Scientist: What is the target?

Colleague: Acyl carrier protein, a small, acidic protein that holds growing fatty acid chains during their synthesis.

Scientist: Its sequence is MNNILESDVGKRVVAVISKKFNIKEEINGSANFINDFGADSIDVVELIMELEEEFGIEIPAEESEKILTADLAILYIQAHI

The starting binder is an antibody Fv, with each chain numbered sequentially: VH: DVQLQESGPSLVKPSQTLSLTCSVTGDAKRLGIFSWIRKFPGNRLEYMGYVNPQGGYYYNPSLKSRISITRDTSKNQYYLDLNSVTTEDTATYYCANFFRGYWGQGTLVTVSA VL: DIVLTQSPATLSVTPGNSVSLSCRASQSILVSVHWYQQKSHESPRLLIKYSSRLESGIPSRFRGRGRGTRFRLSINSVETEDFGMYFCQQRRGFLRTFGGGTKLEIK

Computed backbone of the complex, before any changes:
Amino acid sequence: MNNILESDVGKRVVAVISKKFNIKEEINGSANFINDFGADSIDVVELIMELEEEFGIEIPAEESEKILTADLAILYIQAHI
Amino acid sequence: DVQLQESGPSLVKPSQTLSLTCSVTGDAKRLGIFSWIRKFPGNRLEYMGYVNPQGGYYYNPSLKSRISITRDTSKNQYYLDLNSVTTEDTATYYCANFFRGYWGQGTLVTVSA
Amino acid sequence: DIVLTQSPATLSVTPGNSVSLSCRASQSILVSVHWYQQKSHESPRLLIKYSSRLESGIPSRFRGRGRGTRFRLSINSVETEDFGMYFCQQRRGFLRTFGGGTKLEIK
């Protein structure tokens, strides 16, 4: 099985997430930003903003509200770059 | 840099379909979504909708059954079709990529008998 | 729909003075507000994303702040090229909406 966290997109997404939440250890791709990292709503908006800047794309509101894990972020970005 | 240019008729009769083209120059295929916005007399801006590189779209509910936003990636062109226009559709129409702040120069479309 | 209310409608200022423009949302939009400038006969120009992120190439005299429902755009020491229309725009809702604008004009 392919580990999407190890793809180019995956590594870049993980770096953005780890920086935003000051995570020093490896990230479980299915960990929920709110439930598992303690993000509030503004933290998630800011994370989406940082992902948009990293990849040079815009993530519409109806899509960004669904992006609550690293796996989901990677899958969305891979489909839209 | 990327440049956007709107083109199409400047005068459309009521009940017809307004069709506009946004031509994109530069390497803009990967800029994500492209939007259509219009500016009414009196400076009110209205977001009309977008299309993404995969052909997904979103339309303003107030325009829902009248609007179509499409693309031709081989030509770097984006299209707006607005059916059944009335004089209230008179506006300056812009295509835009909001993420990078690229807007076309705008094209005035007048709906008049 | 999320309504954005900008005030004042018109703001007259002498160059060199500082100004602050208001944008209020009908419900919380967190930090999901952008600010645009539009001069006569020009396309809108993006100034600030996400309430406070200054866009590349925009002078540092422009500053955005706010969260929730109340947002402000400040211009320190207004210059003659700053006169024109200013719009806030939100993208928290699925439908993006714009404020009615503030006209910044010379006193």
């Amino acid at each position: 099985m392919n580990n999407i966290l190890e793809s180019d997109v995956g590594k870049r997404v993980v770096a953005v997430i780890s920086k935003k939440f000051n995570i020093k250890e490896e990230i479980n791709g299915s960990a929920n930003f709110i439930n598992d990292f303690g993000a509030d709503s503004i933290d998630v908006v800011e994370l989406i903003m940082e992902l948009e800047e990293e990849f040079g794309i815009e993530i519409p509101a109806e899509e960004s509200e669904k992006i609550l894990t690293a796996d989901l972020a990677i899958l969305y970005i891979q489909a839209h770059i | 840099d990327v440049q956007l240019q709107e083109s199409g008729p400047s005068l459309v009769k009521p009940s017809q379909t307004l069709s506009l083209t946004c031509s994109v120059t530069g390497d803009a295929k990967r800029l994500g979504i492209f939007s259509w916005i219009r500016k009414f007399p009196g400076n009110r801006l209205e977001y009309m909708g977008y299309v993404n590189p995969q052909g997904g779209y979103y339309y303003n509910p107030s325009l829902k059954s009248r609007i179509s936003i499409t693309r031709d990636t081989s030509k770097n062109q984006y299209y707006l079709d607005l059916n059944s226009v009335t004089t209230e559709d008179t506006a300056t129409y812009y295509c835009a990529n909001f993420f990078r702040g690229y807007w076309g120069q705008g094209t005035l479309v007048t709906v008049s008998a | 729909d999320i309504v954005l209310t900008q005030s004042p409608a018109t703001l007259s200022v002498t160059p060199g003075n500082s100004v602050s423009l208001s944008c209020r949302a009908s419900q919380s939009i967190l930090v999901s507000v952008h600010w645009y400038q539009q001069k006569s006969h020009e396309s809108p120009r993006l100034l600030i994303k996400y309430s406070s992120r200054l866009e590349s190439g925009i002078p540092s005299r422009f500053r955005g702040r706010g969260r929730g429902t109340r947002f402000r755009l400040s211009i320190n020491s207004v210059e003659t090229e700053d006169f024109g229309m200013y719009f806030c725009q939100q993208r928290r809702g699925f439908l993006r909406t714009f404020g009615g604008g503030t006209k910044l004009e010379i006193k």

Where is the site?

Colleague: It covers the target's helix from Ser41 to Glu53, the loop from Gly56 to Pro60, a helical stretch from Ala61 to Glu65, and Ala79 and His80. Glutamates surround nonpolar residues such as Ile42, Val45 and Met49. Nothing here is measured in a lab: the structures are predictions, and each effect is judged by how a model rates the interface. We compare each mutant with the baseline, the best design so far.

Scientist: What does light leucine 30 to glycine do, in CDR-L1?

Colleague: It is predicted to be very harmful. Leu30 rests against the target's Ser41 and Ile42, and with glycine the model cannot place the antibody reliably. Losing the side chain probably uncovers that end of the nonpolar patch and may loosen the CDR loop too.

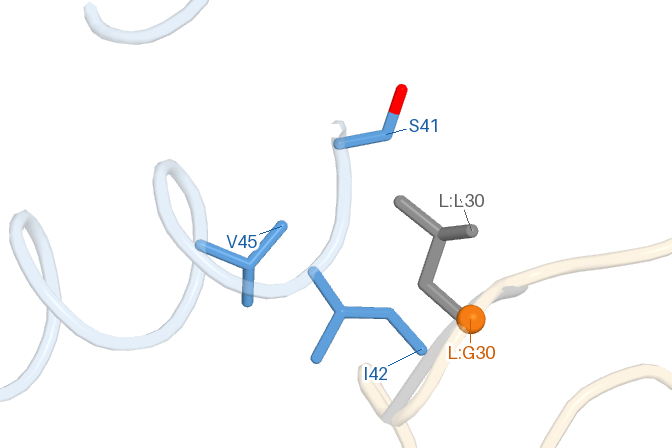
Light leucine 30 to glycine, laid onto the baseline pose, with the old side chain gray, the new residue orange and the target's Ser41, Ile42 and Val45 blue. Throughout, dashed lines are the polar contacts of just the one model drawn; the discussion ignores those that don't recur across predictions.

Scientist: And heavy phenylalanine 99 to tyrosine, in CDR-H3?

Colleague: The model finds it harmless, though no better. Phe99 lies against the target's Glu52, Glu53 and Gly56 to Glu58. Tyrosine keeps that packing and adds hydrogen bonds to Glu53 and the backbone of Glu52 and Glu53. These may only repay the cost of taking its hydroxyl out of water. Phenylalanine stays.

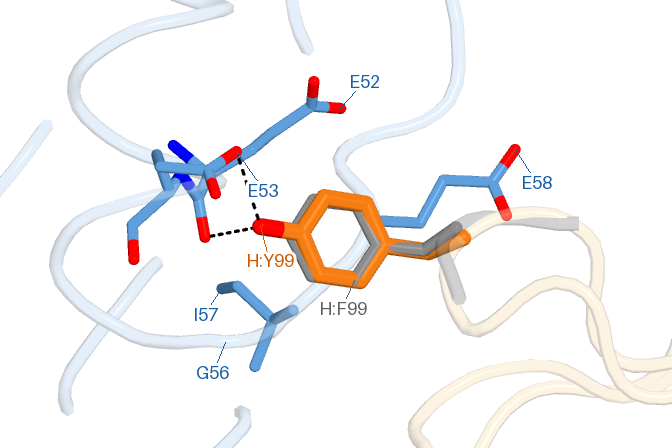
Heavy phenylalanine 99 to tyrosine, with the target's Glu52, Glu53 and Gly56 to Glu58.

Scientist: What about heavy phenylalanine 99 to valine, together with light arginine 96 to leucine in CDR-L3?

Colleague: Predicted binding is about unchanged, so neither is kept. Valine still meets the target's Gly56 to Glu58 but falls short of Glu52 and Glu53, and leucine gives up the salt bridge from Arg96 to Glu58. New packing may compensate, with heavy Phe98 on Glu58 and heavy Pro53 on His80. The two mutations' effects cannot be separated.

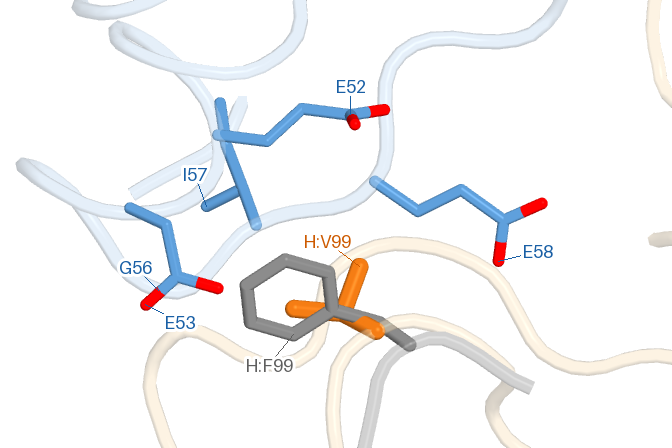
Heavy phenylalanine 99 to valine, with the target's Glu52, Glu53 and Gly56 to Glu58.

Scientist: How does heavy tyrosine 58 to aspartate fare, in CDR-H2?

Colleague: This mutant is less likely to bind, by the model. Tyr58 only grazes the target's Glu62, and aspartate makes no lasting contact. Heavy Tyr50 also loses Pro60, light Phe94 loses Ala61, and heavy Gln54 loses its hydrogen bond to the Ala79 backbone. The ring may support its neighbours, or Glu62 may repel the new charge.

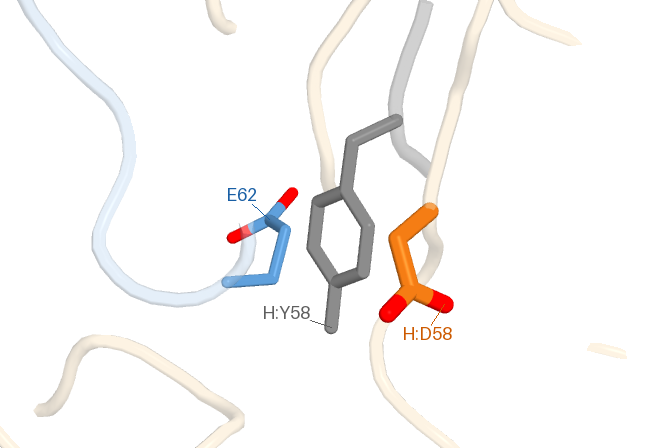
Heavy tyrosine 58 to aspartate, with the target's Glu62.

Scientist: Suppose we change heavy phenylalanine 99 to threonine.

Colleague: The mutant is predicted to bind far more weakly. The ring's packing on the target's helix end and loop gives way to an uncertain pose. Size alone seems a poor explanation, since valine is tolerated, albeit with a second mutation. A short, polar side chain may simply offer too little nonpolar surface.

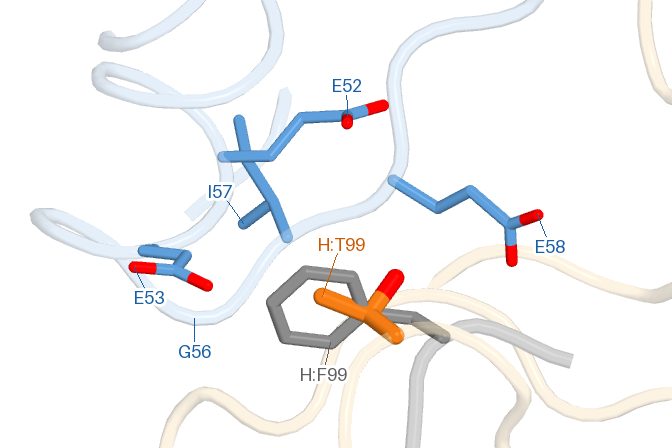
Heavy phenylalanine 99 to threonine, with the target's Glu52, Glu53 and Gly56 to Glu58.

Scientist: What happens with light tyrosine 50 to phenylalanine, in CDR-L2?

Colleague: Binding becomes much less likely, by the model. Tyr50 covers the target's Val45 and Met49 and hydrogen-bonds to Glu52. Phenylalanine lacks only the hydroxyl, yet no dependable pose emerges. That suggests the hydrogen bond anchors the ring, where nonpolar surface meets acidic surface.

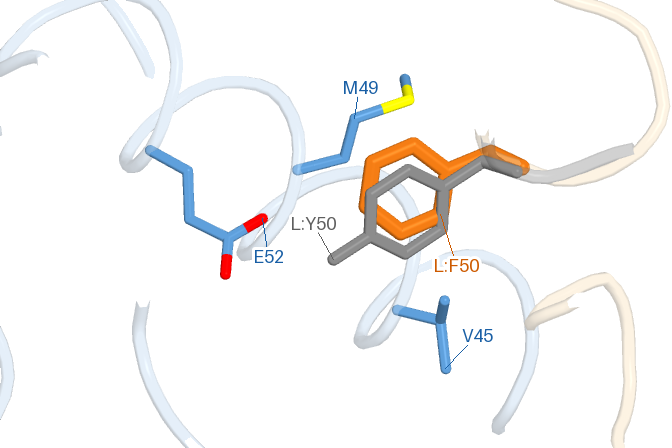
Light tyrosine 50 to phenylalanine, laid onto the baseline pose, with the target's Val45, Met49 and Glu52.

Scientist: And light valine 31 to tryptophan, in CDR-L1?

Colleague: It is predicted to be harmless, without a gain. Valine touches the target's Ile42, whereas the bulky tryptophan meets Val45 and Glu65 in a shifted pose. Heavy Ile33 and Tyr50 leave Pro60 for earlier residues of that loop, and heavy Tyr50 loses its hydrogen bond to Glu62. It looks like an even trade, and valine stays.

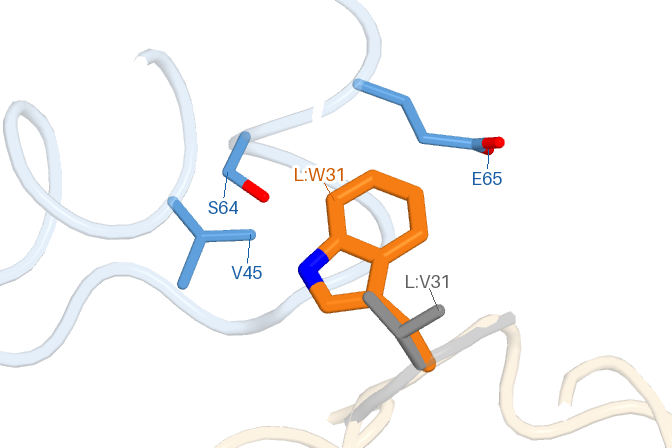
Light valine 31 to tryptophan, with the old binder laid onto the new pose and the target's Val45, Ser64 and Glu65.

Scientist: What does light phenylalanine 94 to leucine do, in CDR-L3?

Colleague: Weaker binding is predicted. The ring spans the target's Ala61, Glu62 and Glu65, while leucine reaches only Glu62. A broad, flat side chain seems to cover this helix better than a branched one.

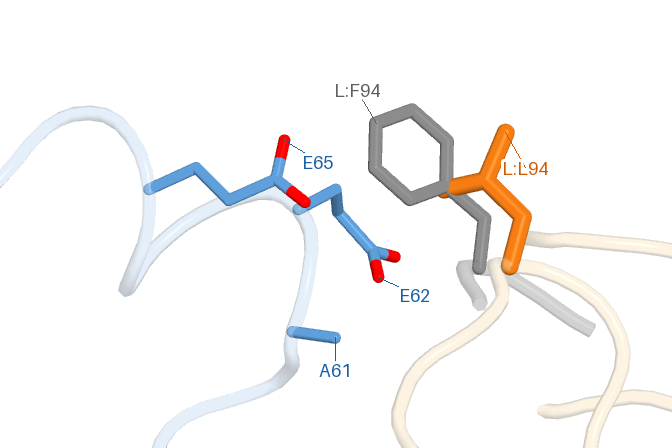
Light phenylalanine 94 to leucine, with the target's Ala61, Glu62 and Glu65.

Scientist: How about heavy phenylalanine 99 to glutamate?

Colleague: The model predicts severe harm and finds no trustworthy pose. A negative charge replaces the ring that sits among the target's Glu52, Glu53 and Glu58, so repulsion probably compounds the loss of packing.

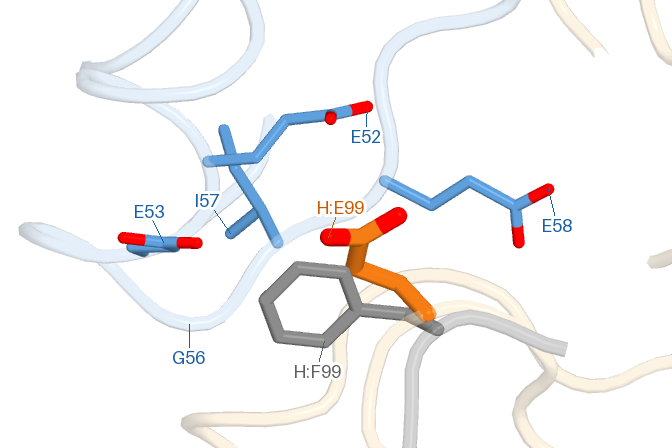
Heavy phenylalanine 99 to glutamate, with the target's Glu52, Glu53 and Gly56 to Glu58.

Scientist: And light serine 32 to alanine, in CDR-L1?

Colleague: That mutant is far less likely to bind, by the model. Ser32 merely brushes the target's Val45, yet alanine leaves the pose uncertain. The contacts don't explain this, though the hydroxyl might help organize the antibody's own loops.

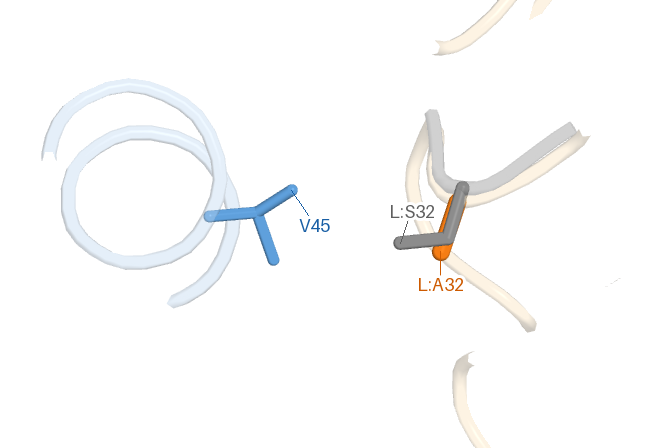
Light serine 32 to alanine, with the target's Val45.

Scientist: What about heavy arginine 100 to leucine, in CDR-H3?

Colleague: It is predicted to bind more tightly and becomes the baseline. Arg100 forms a salt bridge with the target's Glu53, while leucine has no consistent target contact, and heavy Tyr50 loses its packing on Glu62. Those losses cannot account for a gain. Perhaps the bridge is dispensable, since light Lys49 also pairs with Glu53 in the starting design, and leucine suits the CDR loop better.

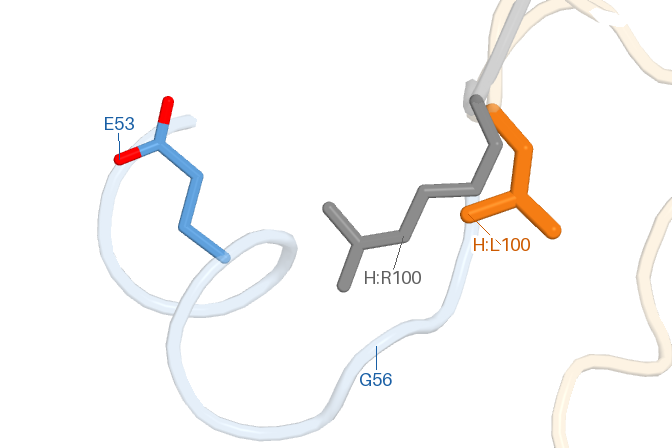
Heavy arginine 100 to leucine, with the target's Glu53 and Gly56.

Scientist: What comes of light arginine 91 to lysine, in CDR-L3?

Colleague: This is predicted to be helpful, and it joins heavy Leu100 in the baseline. Both side chains form salt bridges with the target's Glu52 and Glu58, pack against Glu58 and hydrogen-bond to the Ile59 backbone. Heavy Tyr50 also regains its packing on Glu62. Lysine's smaller charged tip may fit this acidic spot more easily.

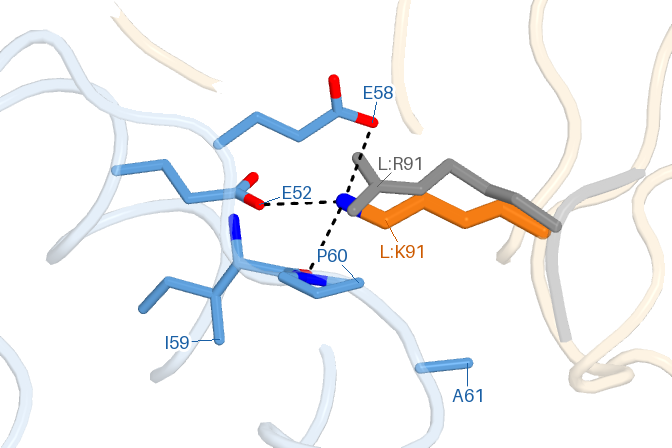
Light arginine 91 to lysine, with the target's Glu52 and Glu58 to Ala61.

Scientist: And next door, light arginine 92 to tyrosine?

Colleague: The mutant is about as likely to bind as the baseline, by the model, and is not kept. Either residue just skims the target's Ala61, so the charge here seems to matter little.

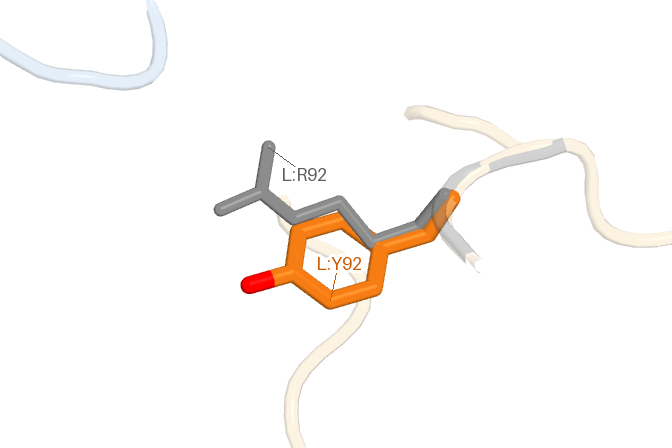
Light arginine 92 to tyrosine, with no target residue near enough to be drawn.

Scientist: How does light arginine 96 to tyrosine fare?

Colleague: It is predicted to be harmless, but no improvement, so arginine stays. The salt bridge to the target's Glu58 goes, and tyrosine instead packs on Ala61 and hydrogen-bonds to its backbone. As the earlier leucine mutant hints, this bridge appears optional.

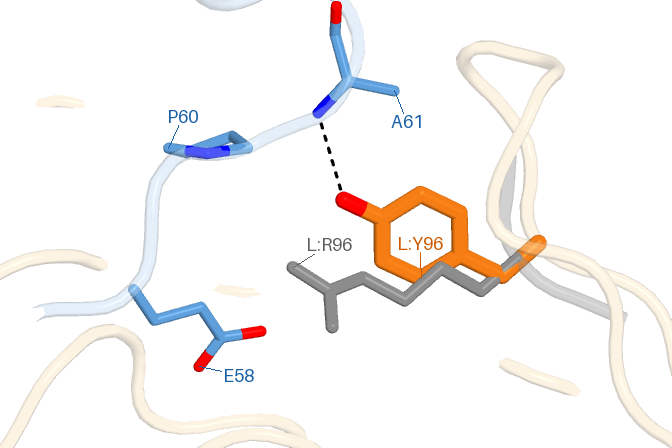
Light arginine 96 to tyrosine, with the target's Glu58, Pro60 and Ala61.

Scientist: What about light arginine 53 to glutamine, in CDR-L2?

Colleague: The model expects it to bind more weakly. Arg53 lies along the target's Met49 and forms a salt bridge with Glu50. The shorter, neutral glutamine loses that bridge and hardly reaches Met49, and light Val31 loses Ile42. Both length and charge probably count here.

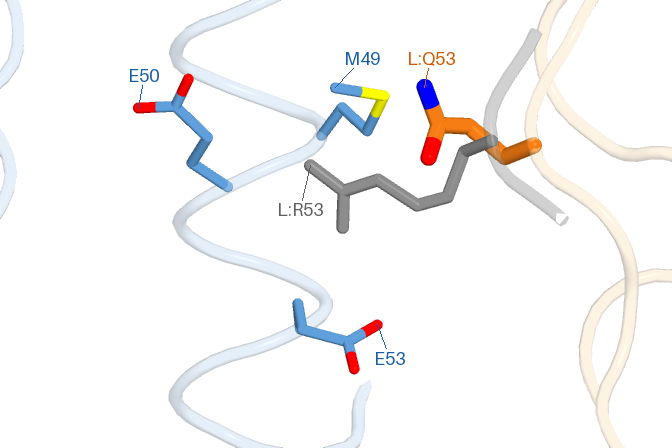
Light arginine 53 to glutamine, with the target's Met49, Glu50 and Glu53.

Scientist: Suppose we combine light valine 31 to isoleucine with light arginine 92 to tyrosine.

Colleague: The pair is more likely to bind, by the model, and both enter the baseline. Isoleucine meets the target's Ile42 and Val45, as valine does by this stage, while Tyr92 remains at the fringe of Ala61. Since Tyr92 alone changes little, the gain probably comes from Ile31, though they could act together. Its extra carbon may fill the patch more snugly, without the shift that tryptophan brings.

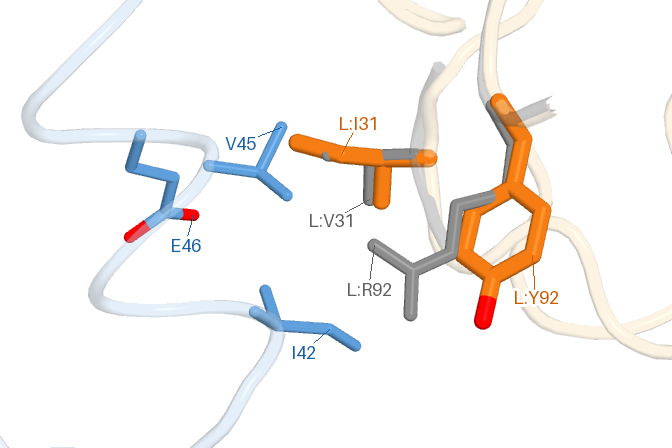
Light valine 31 to isoleucine and arginine 92 to tyrosine, with the target's Ile42, Val45 and Glu46.

Scientist: And heavy glutamine 54 to tyrosine in CDR-H2, with light glycine 93 to arginine in CDR-L3?

Colleague: Together they are predicted to be very harmful. The pose shifts, and position 54 trades the target's His80 for Ile57 and Ile81. Where glycine only grazes Ala61, arginine forms a salt bridge with Glu62, and light Lys91 and Tyr92 gain backbone hydrogen bonds. But heavy Tyr50 loses Pro60 and Glu62. The new contacts apparently fail to make up for the rearrangement, and neither mutation can be blamed alone.

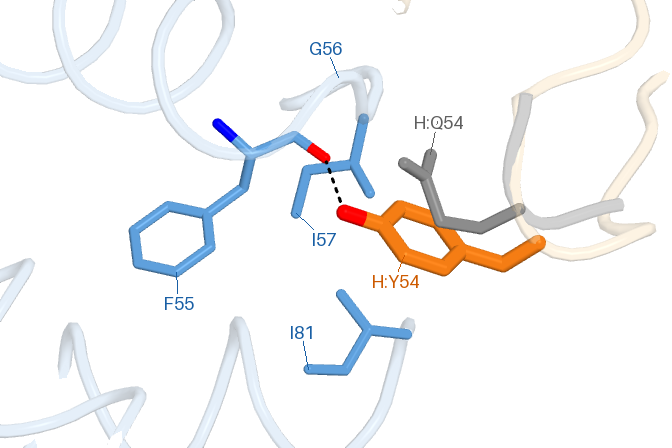
Heavy glutamine 54 to tyrosine and light glycine 93 to arginine, with the old binder laid onto the new pose and the target's Phe55, Gly56, Ile57 and Ile81.

Scientist: Which design comes out best overall?

Colleague: The one with heavy Leu100 and light Ile31, Lys91 and Tyr92. It is far more likely to bind than the start, by the model, and its interface is confidently predicted. Its sequence is VH: DVQLQESGPSLVKPSQTLSLTCSVTGDAKRLGIFSWIRKFPGNRLEYMGYVNPQGGYYYNPSLKSRISITRDTSKNQYYLDLNSVTTEDTATYYCANFFLGYWGQGTLVTVSA VL: DIVLTQSPATLSVTPGNSVSLSCRASQSILISVHWYQQKSHESPRLLIKYSSRLESGIPSRFRGRGRGTRFRLSINSVETEDFGMYFCQQKYGFLRTFGGGTKLEIK

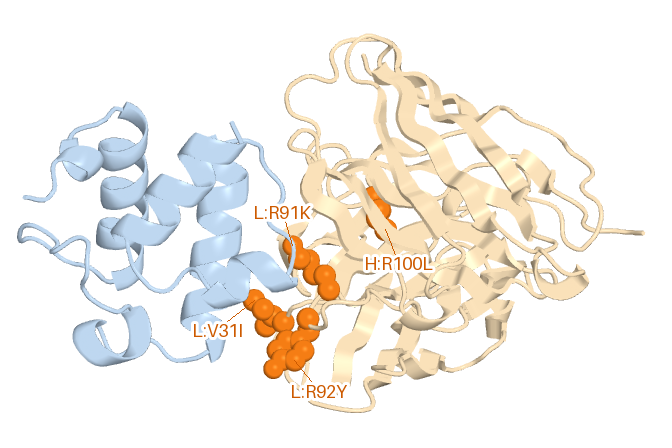
The whole final complex, with the target pale blue, the binder pale orange and the side chains that differ from the start as orange spheres.

Scientist: So what does this target want from a binder?

Colleague: The predictions favor nonpolar cover for its Ile42, Val45 and Met49, from light Leu30, Ile31 and Tyr50, with that tyrosine's hydroxyl reaching Glu52. They favor positive charge in particular places: light Lys91 by Glu52, and light Arg53 by Glu50. Rings suit light position 94, over Ala61 to Glu65, and heavy position 99, by Glu52 and Glu58, although valine is tolerated at the latter in a double mutant. Heavy Tyr50 holds Pro60 and Glu62 in the best design, but is untested by mutation.

They disfavor acidic residues at heavy 58 and 99, threonine at heavy 99, trimming light Leu30, and removing the hydroxyl of light Tyr50 or Ser32. Nor does every salt bridge help on this acidic target: light 96 manages without one, and heavy 100 is predicted to do better as leucine.